The target was an outer membrane protein beta-barrel domain-containing protein from Bacteroidota.

Target sequence: MKWSLIKYISSSSLILLLSLSGYSQNGYEKRVEKYQNQWANLIPTHIKFQYAGGMGLISIGTGWDYGKNNQWETDVFFGFLPKYSTKENKVTFTLKQNFIPWTKPIGTKGFYIDPLACGLYINTILNGDFWISEPDKYPNDYYSFSTKMRFNVYIGQRLTYKIPHEKRFFAKSVTAFYELSTNDLYLASAFTNKYLKPKDYLRLSFGLKLQLL

Starting minibinder: MDEVEIIITIILLILTFQMIQVVELRLLRGEISEEYAEELRRFFEKIYRKLLRRLRKLIRKEERR

In silico complex, binder last:
Amino acid sequence: MKWSLIKYISSSSLILLLSLSGYSQNGYEKRVEKYQNQWANLIPTHIKFQYAGGMGLISIGTGWDYGKNNQWETDVFFGFLPKYSTKENKVTFTLKQNFIPWTKPIGTKGFYIDPLACGLYINTILNGDFWISEPDKYPNDYYSFSTKMRFNVYIGQRLTYKIPHEKRFFAKSVTAFYELSTNDLYLASAFTNKYLKPKDYLRLSFGLKLQLL
Amino acid sequence: MDEVEIIITIILLILTFQMIQVVELRLLRGEISEEYAEELRRFFEKIYRKLLRRLRKLIRKEERR
Repeated sequence: MKWSLIKYISSSSLILLLSLSGYSQNGYEKRVEKYQNQWANLIPTHIKFQYAGGMGLISIGTGWDYGKNNQWETDVFFGFLPKYSTKENKVTFTLKQNFIPWTKPIGTKGFYIDPLACGLYINTILNGDFWISEPDKYPNDYYSFSTKMRFNVYIGQRLTYKIPHEKRFFAKSVTAFYELSTNDLYLASAFTNKYLKPKDYLRLSFGLKLQLL
Repeated sequence: MDEVEIIITIILLILTFQMIQVVELRLLRGEISEEYAEELRRFFEKIYRKLLRRLRKLIRKEERR
């Protein structure tokens, strides 16, 4: 409802502005192009696959690149938790915000490194009663029933190969990445339990990003 | 089990729809030929229809329970 109304209001304002500007056909065509470009910005720019970490065993996601140097990303992920690690197969939902401040070329063959990728993500279980107290139903280290959402932070690195133009592949680039993440519960435990090792609160994850736009 | 399969099928439908939009946008921007775009469109539309049929079957199966 809100998004539909905003679009109608914007279209009405455009028509009115064209009327006030007189008989310029160039103004109308320019406004149509602007609306087409605004629609294009709503289409997610990439697809990601991620293995392990805090989102599930296997996750698929999509999102948007933005910023002057495409240093910001906002992603949504759906993760899968197989039943052999839980009582039931579960699907997770994750909202992830990334910051990639630097990108440097390596050599001359289309490879780029991002020495730092960092961010935060929030996830929850889509098909479960995660707010019901049944500890025997789920592993202790997965989506505690005492919280509805889990906050996570991560750091990592990325390597991108920019694929040469057209006909060879639909994706424009492929990025391989890894992440070291922790969540709010493990972080709290690390402050209260001095015997925790980095292995106890850090999780390693690997992934691929396919740039589509 | 059926709930998970329904959710996964919906996720795949959304992703397939996204791919169709990417094809149209790249065609609009002149990044791919009309012939290649039609090929990709047919491919993704075929997948979309298969996923939609699967979703309908899963929903009907759930209603019978």

All structures and binding outcomes here were predicted from models of the two proteins together, and none was measured.

The first variant, V4T/I8F/M19L, left predicted binding about unchanged, so the starting design stayed the parent. All three sites lay in the binder's first helix. T4 traded the target's N89 for F80 and V91, F8 spread from F80 onto F78, G79 and V91, and L19 added I47. Lost contacts, including binder E3 with target N127, may have offset these gains.

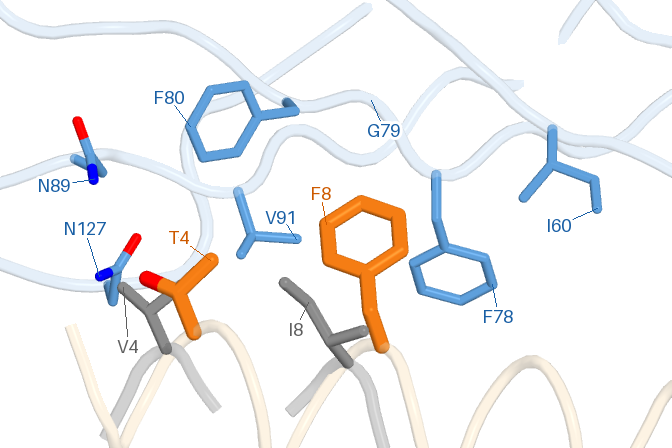
V4T and I8F near target F78, F80, N89 and V91, with old side chains gray, new ones orange and target residues blue. These views use one predicted model apiece and draw its polar contacts as dashes; some don't hold up in repeat predictions, and the text doesn't count them.

E3M/L15I/V22P was a far poorer predicted binder and was dropped. The binder shifted, M3 left the target's N127, I15 lost T62 and P22 lost F170. Hydrogen bonds from binder Q18 to target T62 and from binder R26 to the L212 backbone also disappeared. Proline lacks the backbone NH a helix needs, making it a plausible culprit.

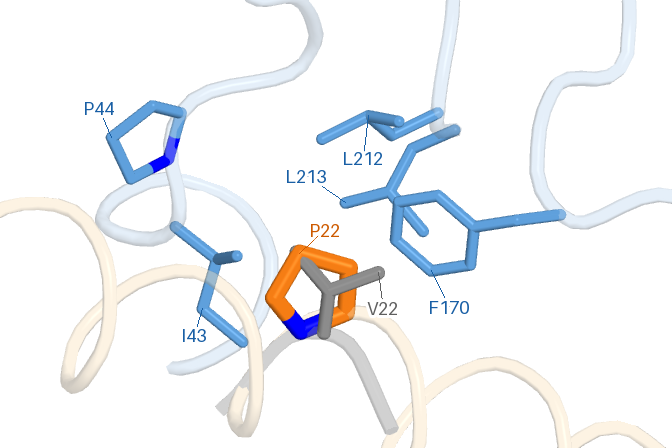
V22P with target I43, F170, L212 and L213.

With Q21G/R26L/E31Y, computed binding went down sharply, and the variant could not be placed reliably. In the parent, Q21 rested against the target's I43, R26 hydrogen-bonded to the backbone of F170 and L212, and loop residue E31 formed a salt bridge with K172. Leucine cannot make those hydrogen bonds, tyrosine lacks the charge, and glycine tends to loosen helices.

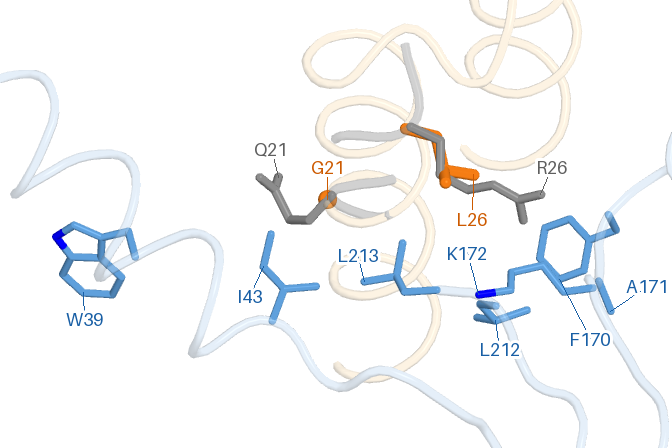
R26L and Q21G near target I43, F170, K172 and L212.

I8R/M19F/L40V was predicted to bind more weakly and was set aside. R8 still met the target's F80, F19 added I47, and V40, in the second helix, kept F170. Binder E3 lost N127 and R26 lost side-chain contact with F170. A charge at position 8 may have suited the greasy surface poorly, but the contacts gave no clear explanation.

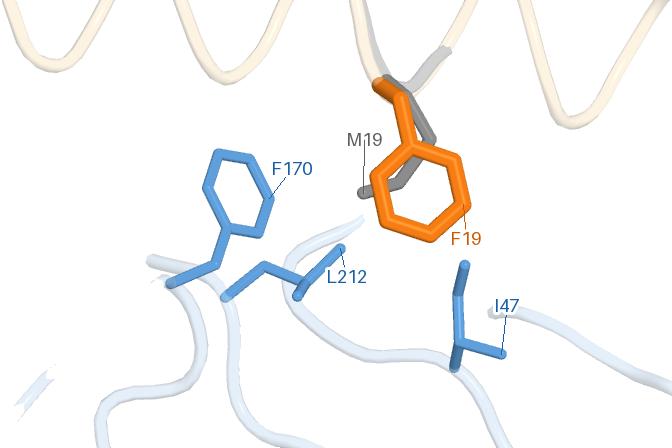
M19F with target I47, F170 and L212.

Predicted binding was greatly reduced by Q18R/R26H/L40N, which gave no trustworthy complex. The parent's Q18 had hydrogen-bonded to the target's T62, and its L40 had lain against F170. Arginine may have been too bulky at 18, histidine too short to replace R26, and asparagine too polar beside an aromatic ring.

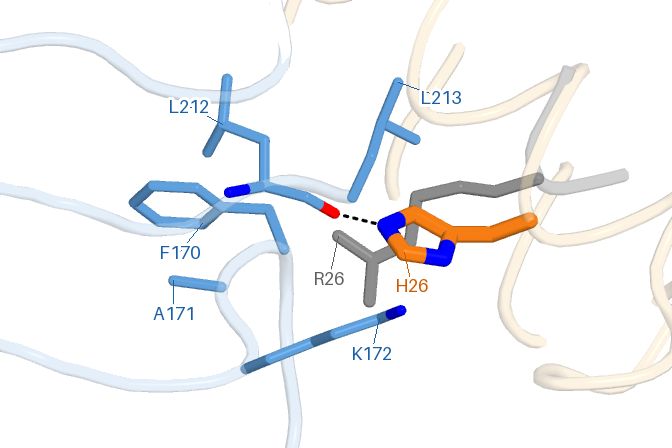
R26H near target F170, K172 and L212.

V23K/L25E/E31K was also a much poorer predicted binder, with its position on the target uncertain. Charges replaced V23, which had touched the target's F170, and L25, which had sat against A40, I43 and L213. Reversing the charge at 31 would also be expected to turn attraction to the target's K172 into repulsion.

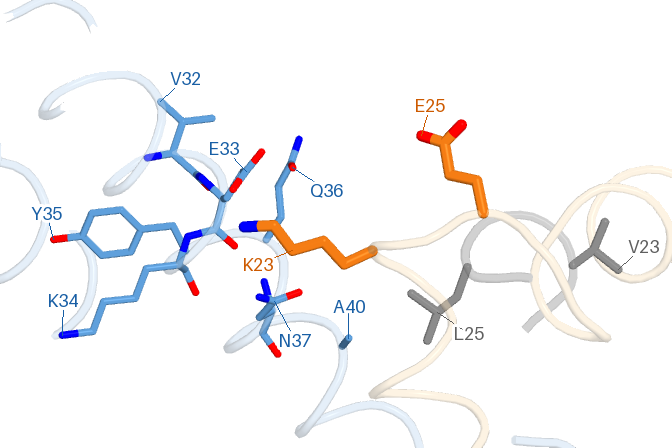
L25E and V23K, with the variant laid onto the parent's pose, and target Q36, N37 and A40.

Computed binding fell steeply for V22P/L25S/L40E, again without a dependable model of the complex. The parent's V22, L25 and L40 had together covered the target's hydrophobic patch around F170, L212 and L213. A helix breaker, a small polar residue and an acid were probably poor replacements there.

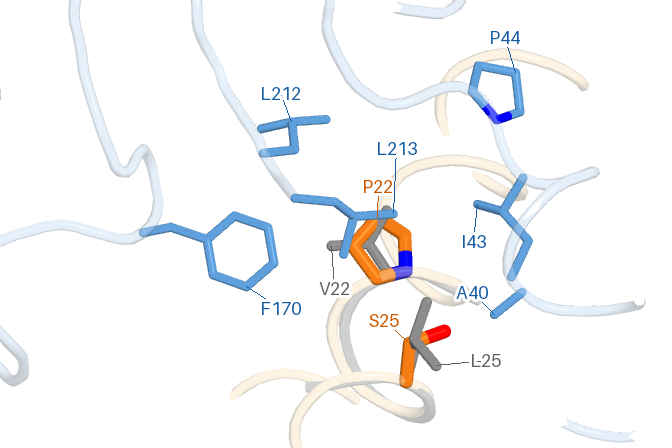
V22P and L25S, with the variant laid onto the parent's pose, near target A40, F170, L212 and L213.

E3L/L15I/V23Y reduced predicted binding, and the starting design remained the parent. L3 merely grazed the target's G128, and Y23 held no stable contact. I15 again kept I60 but lost T62, suggesting that its branched shape fitted less well than leucine. Binder V22 and R26 also lost side-chain contact with F170, and R26 its hydrogen bond to L212.

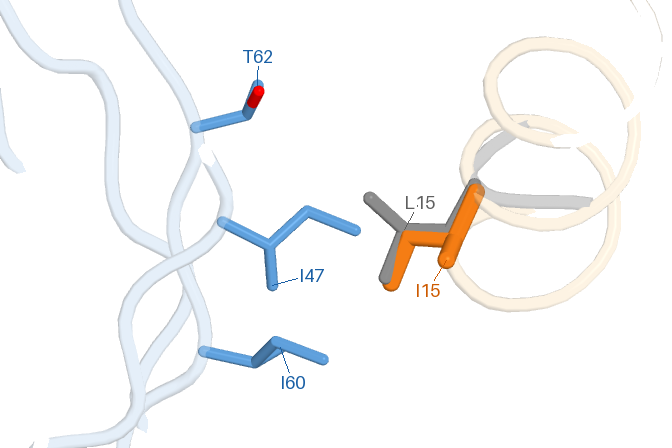
L15I with target I47, I60 and T62.

V4A/L15M/Q21V made little difference to predicted binding and was not kept. A4 still reached the target's N89, V21 still met I43, and M15 exchanged T62 for I47 while holding I60. These sites seemed to tolerate some change, and flexible methionine preserved the hydrophobic character of position 15.

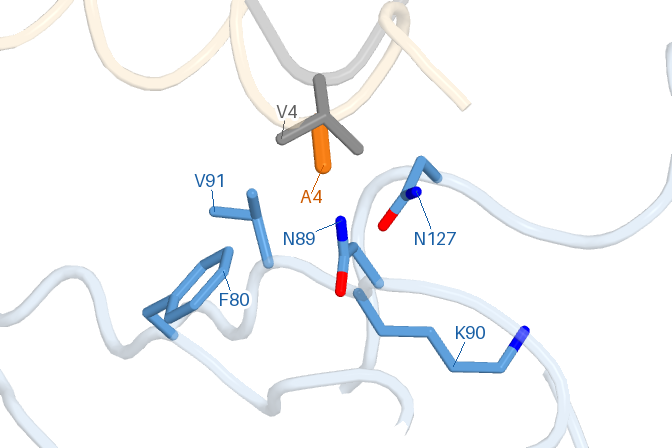
V4A near target F80, N89 and V91.

L15E/Q21R/E31D was predicted to bind far more weakly and was discarded. D31 retained the salt bridge with the target's K172, but E15 only brushed I47, I60 and T62, and R21 scarcely reached I43. The likely problem was putting charged groups against mostly nonpolar surface.

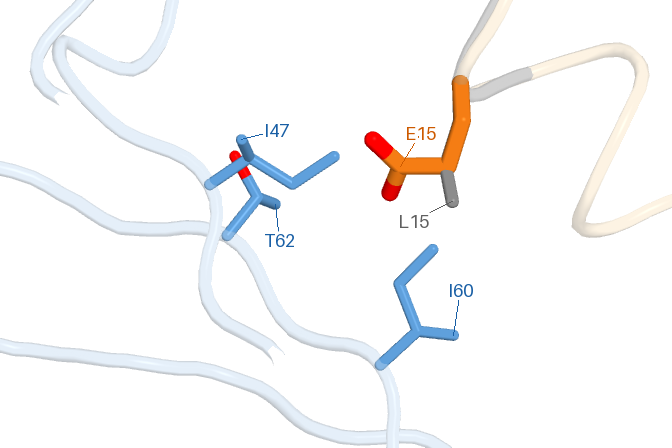
L15E with target I47, I60 and T62, the old binder laid onto the new pose.

I7V/L25V/R26Q improved predicted binding and became the new parent. V7 kept the target's V91, and V25 kept A40 and L213 while giving up I43. Q26 preserved both hydrogen bonds to the backbone of F170 and L212 without placing a positive charge near K172. Relief of that repulsion was a plausible reason, although no variant isolated it. Binder F44 also gained contact with F170 as M19 lost it.

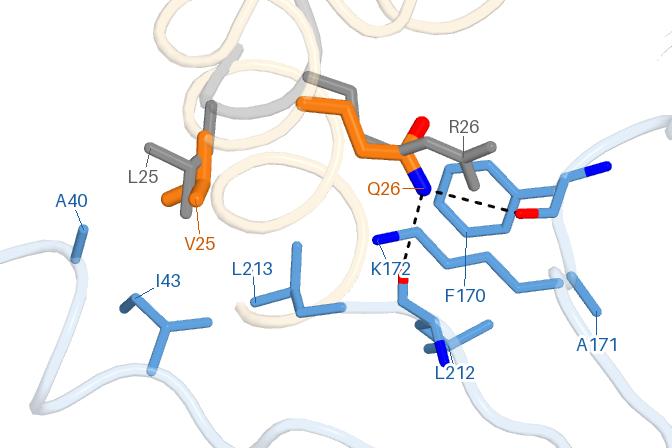
R26Q and L25V near target A40, F170, K172, L212 and L213.

On this new parent, I8F/V22S/L28M left computed binding about level and was not carried forward. F8 again covered the target's F78, G79, F80 and V91, and M28 touched Q36 as leucine had. S22 kept F170 and L213 but lost L212, which may have cancelled any benefit from the larger ring at 8.

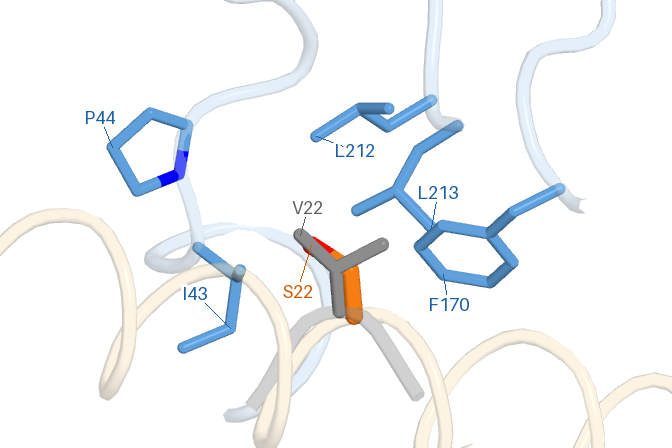
V22S with target F170, L212 and L213.

M1D/I8F/Y36R was a better predicted binder and took over as parent. At the binder's N-terminus, D1 hydrogen-bonded to the target's N89, which methionine had only skimmed, and F8 made its usual broad contact. In the second helix, Y36 had hydrogen-bonded to the backbone of target F169; the long, flexible R36 bonded to the backbones of both R168 and F169 and also lay against F169. Since I8F had already appeared in two neutral variants, the new polar contacts may have mattered, but credit could not be divided.

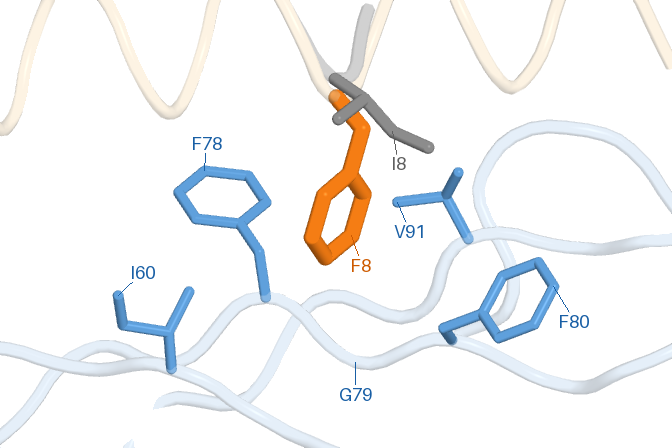
I8F with target F78, G79, F80 and V91.

With L15H/Q26N/F44Y, computed binding went down a long way, and the parent was retained. H15 still contacted the target's I60 and T62 and added I47, though with a more polar side chain. N26, one carbon shorter than glutamine, lost both backbone hydrogen bonds, probably for lack of reach. Y44 hardly met F170, and binder V22 and V23 lost that residue too.

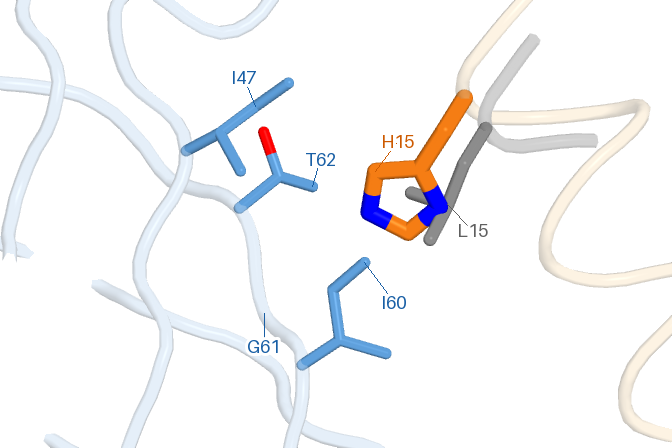
L15H with target I47, I60 and T62.

E24I/Q26M/L40Y was predicted to bind more weakly and was rejected. I24 lost the contact with the target's W39. M26 touched F170 and L213 but could not replace glutamine's hydrogen bonds. Y40 gained a hydrogen bond to the backbone of target F169, while binder R36 lost its hold on R168 and F169, perhaps displaced by the larger neighbor.

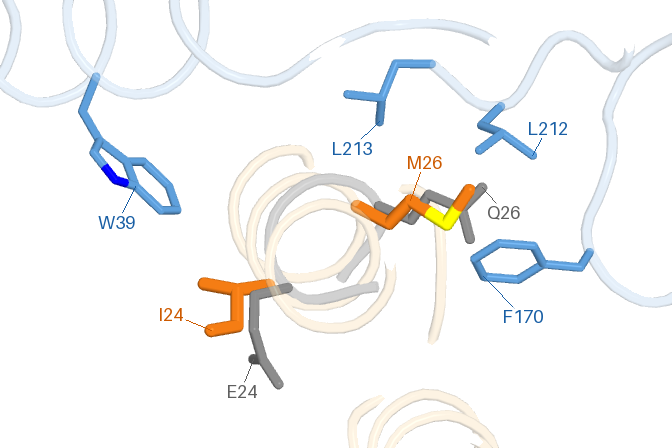
Q26M and E24I near target W39, F170, L212 and L213.

For I11E/L12A/E39S, predicted binding was essentially unchanged, and the parent stood. Binder L12 and E39 had only grazed the target's I60 and F169, respectively, so losing those contacts probably cost little. E11 kept F78 and added I60 as binder L15 lost it. The contacts did not explain why a charge was tolerated there.

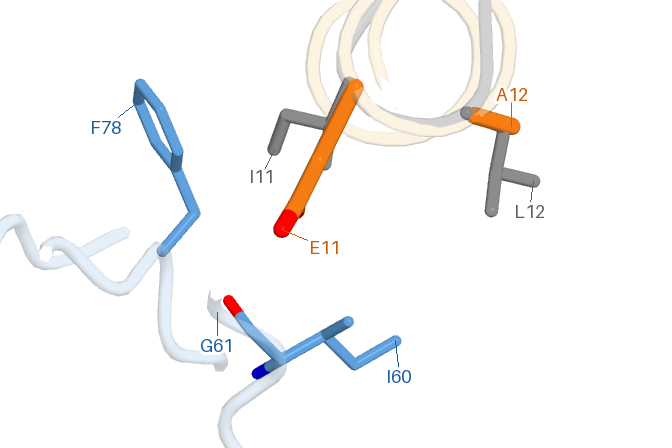
I11E and L12A near target I60 and F78, the old binder laid onto the new pose.

The best design overall carried M1D/I7V/I8F/L25V/R26Q/Y36R. It was a better predicted binder than the start, and its interface was modeled with confidence.

Final minibinder: DDEVEIVFTIILLILTFQMIQVVEVQLLRGEISEERAEELRRFFEKIYRKLLRRLRKLIRKEERR

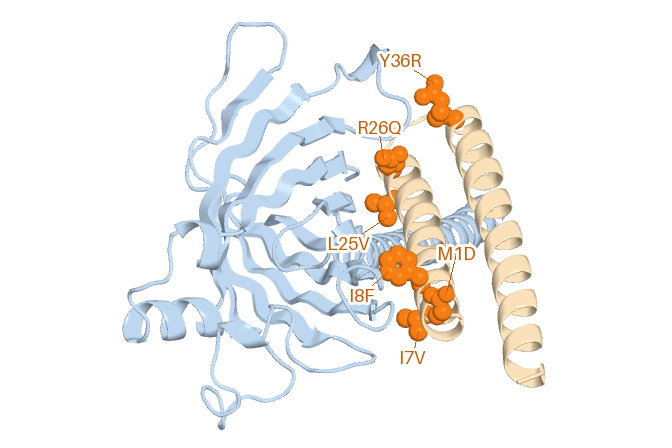
The final complex, with the target pale blue, the binder pale orange and side chains that differ from the start as orange spheres.

The predictions favored a mostly hydrophobic first helix with a few well-placed polar anchors, though substitutions always came in groups, so each preference is an inference. Binder positions 4, 7, 8 and 11 covered the target's F78, F80 and V91 and were fairly forgiving. Position 15 suited leucine or methionine near I60. Positions 19, 22, 23 and 25, backed by L40 and F44, favored nonpolar side chains around the target's F170, L212 and L213, although serine was tolerated at 22.

The favored anchors were glutamine at 26, neutral and long enough to reach the target backbone, Q18 for T62, an acid at 31 for K172, R36 for the R168 and F169 backbone, and D1 for N89. The models argued against proline at 22, charges at 15, 23, 25 or 40, isoleucine or histidine at 15, and any residue at 26 unable to keep its hydrogen bonds.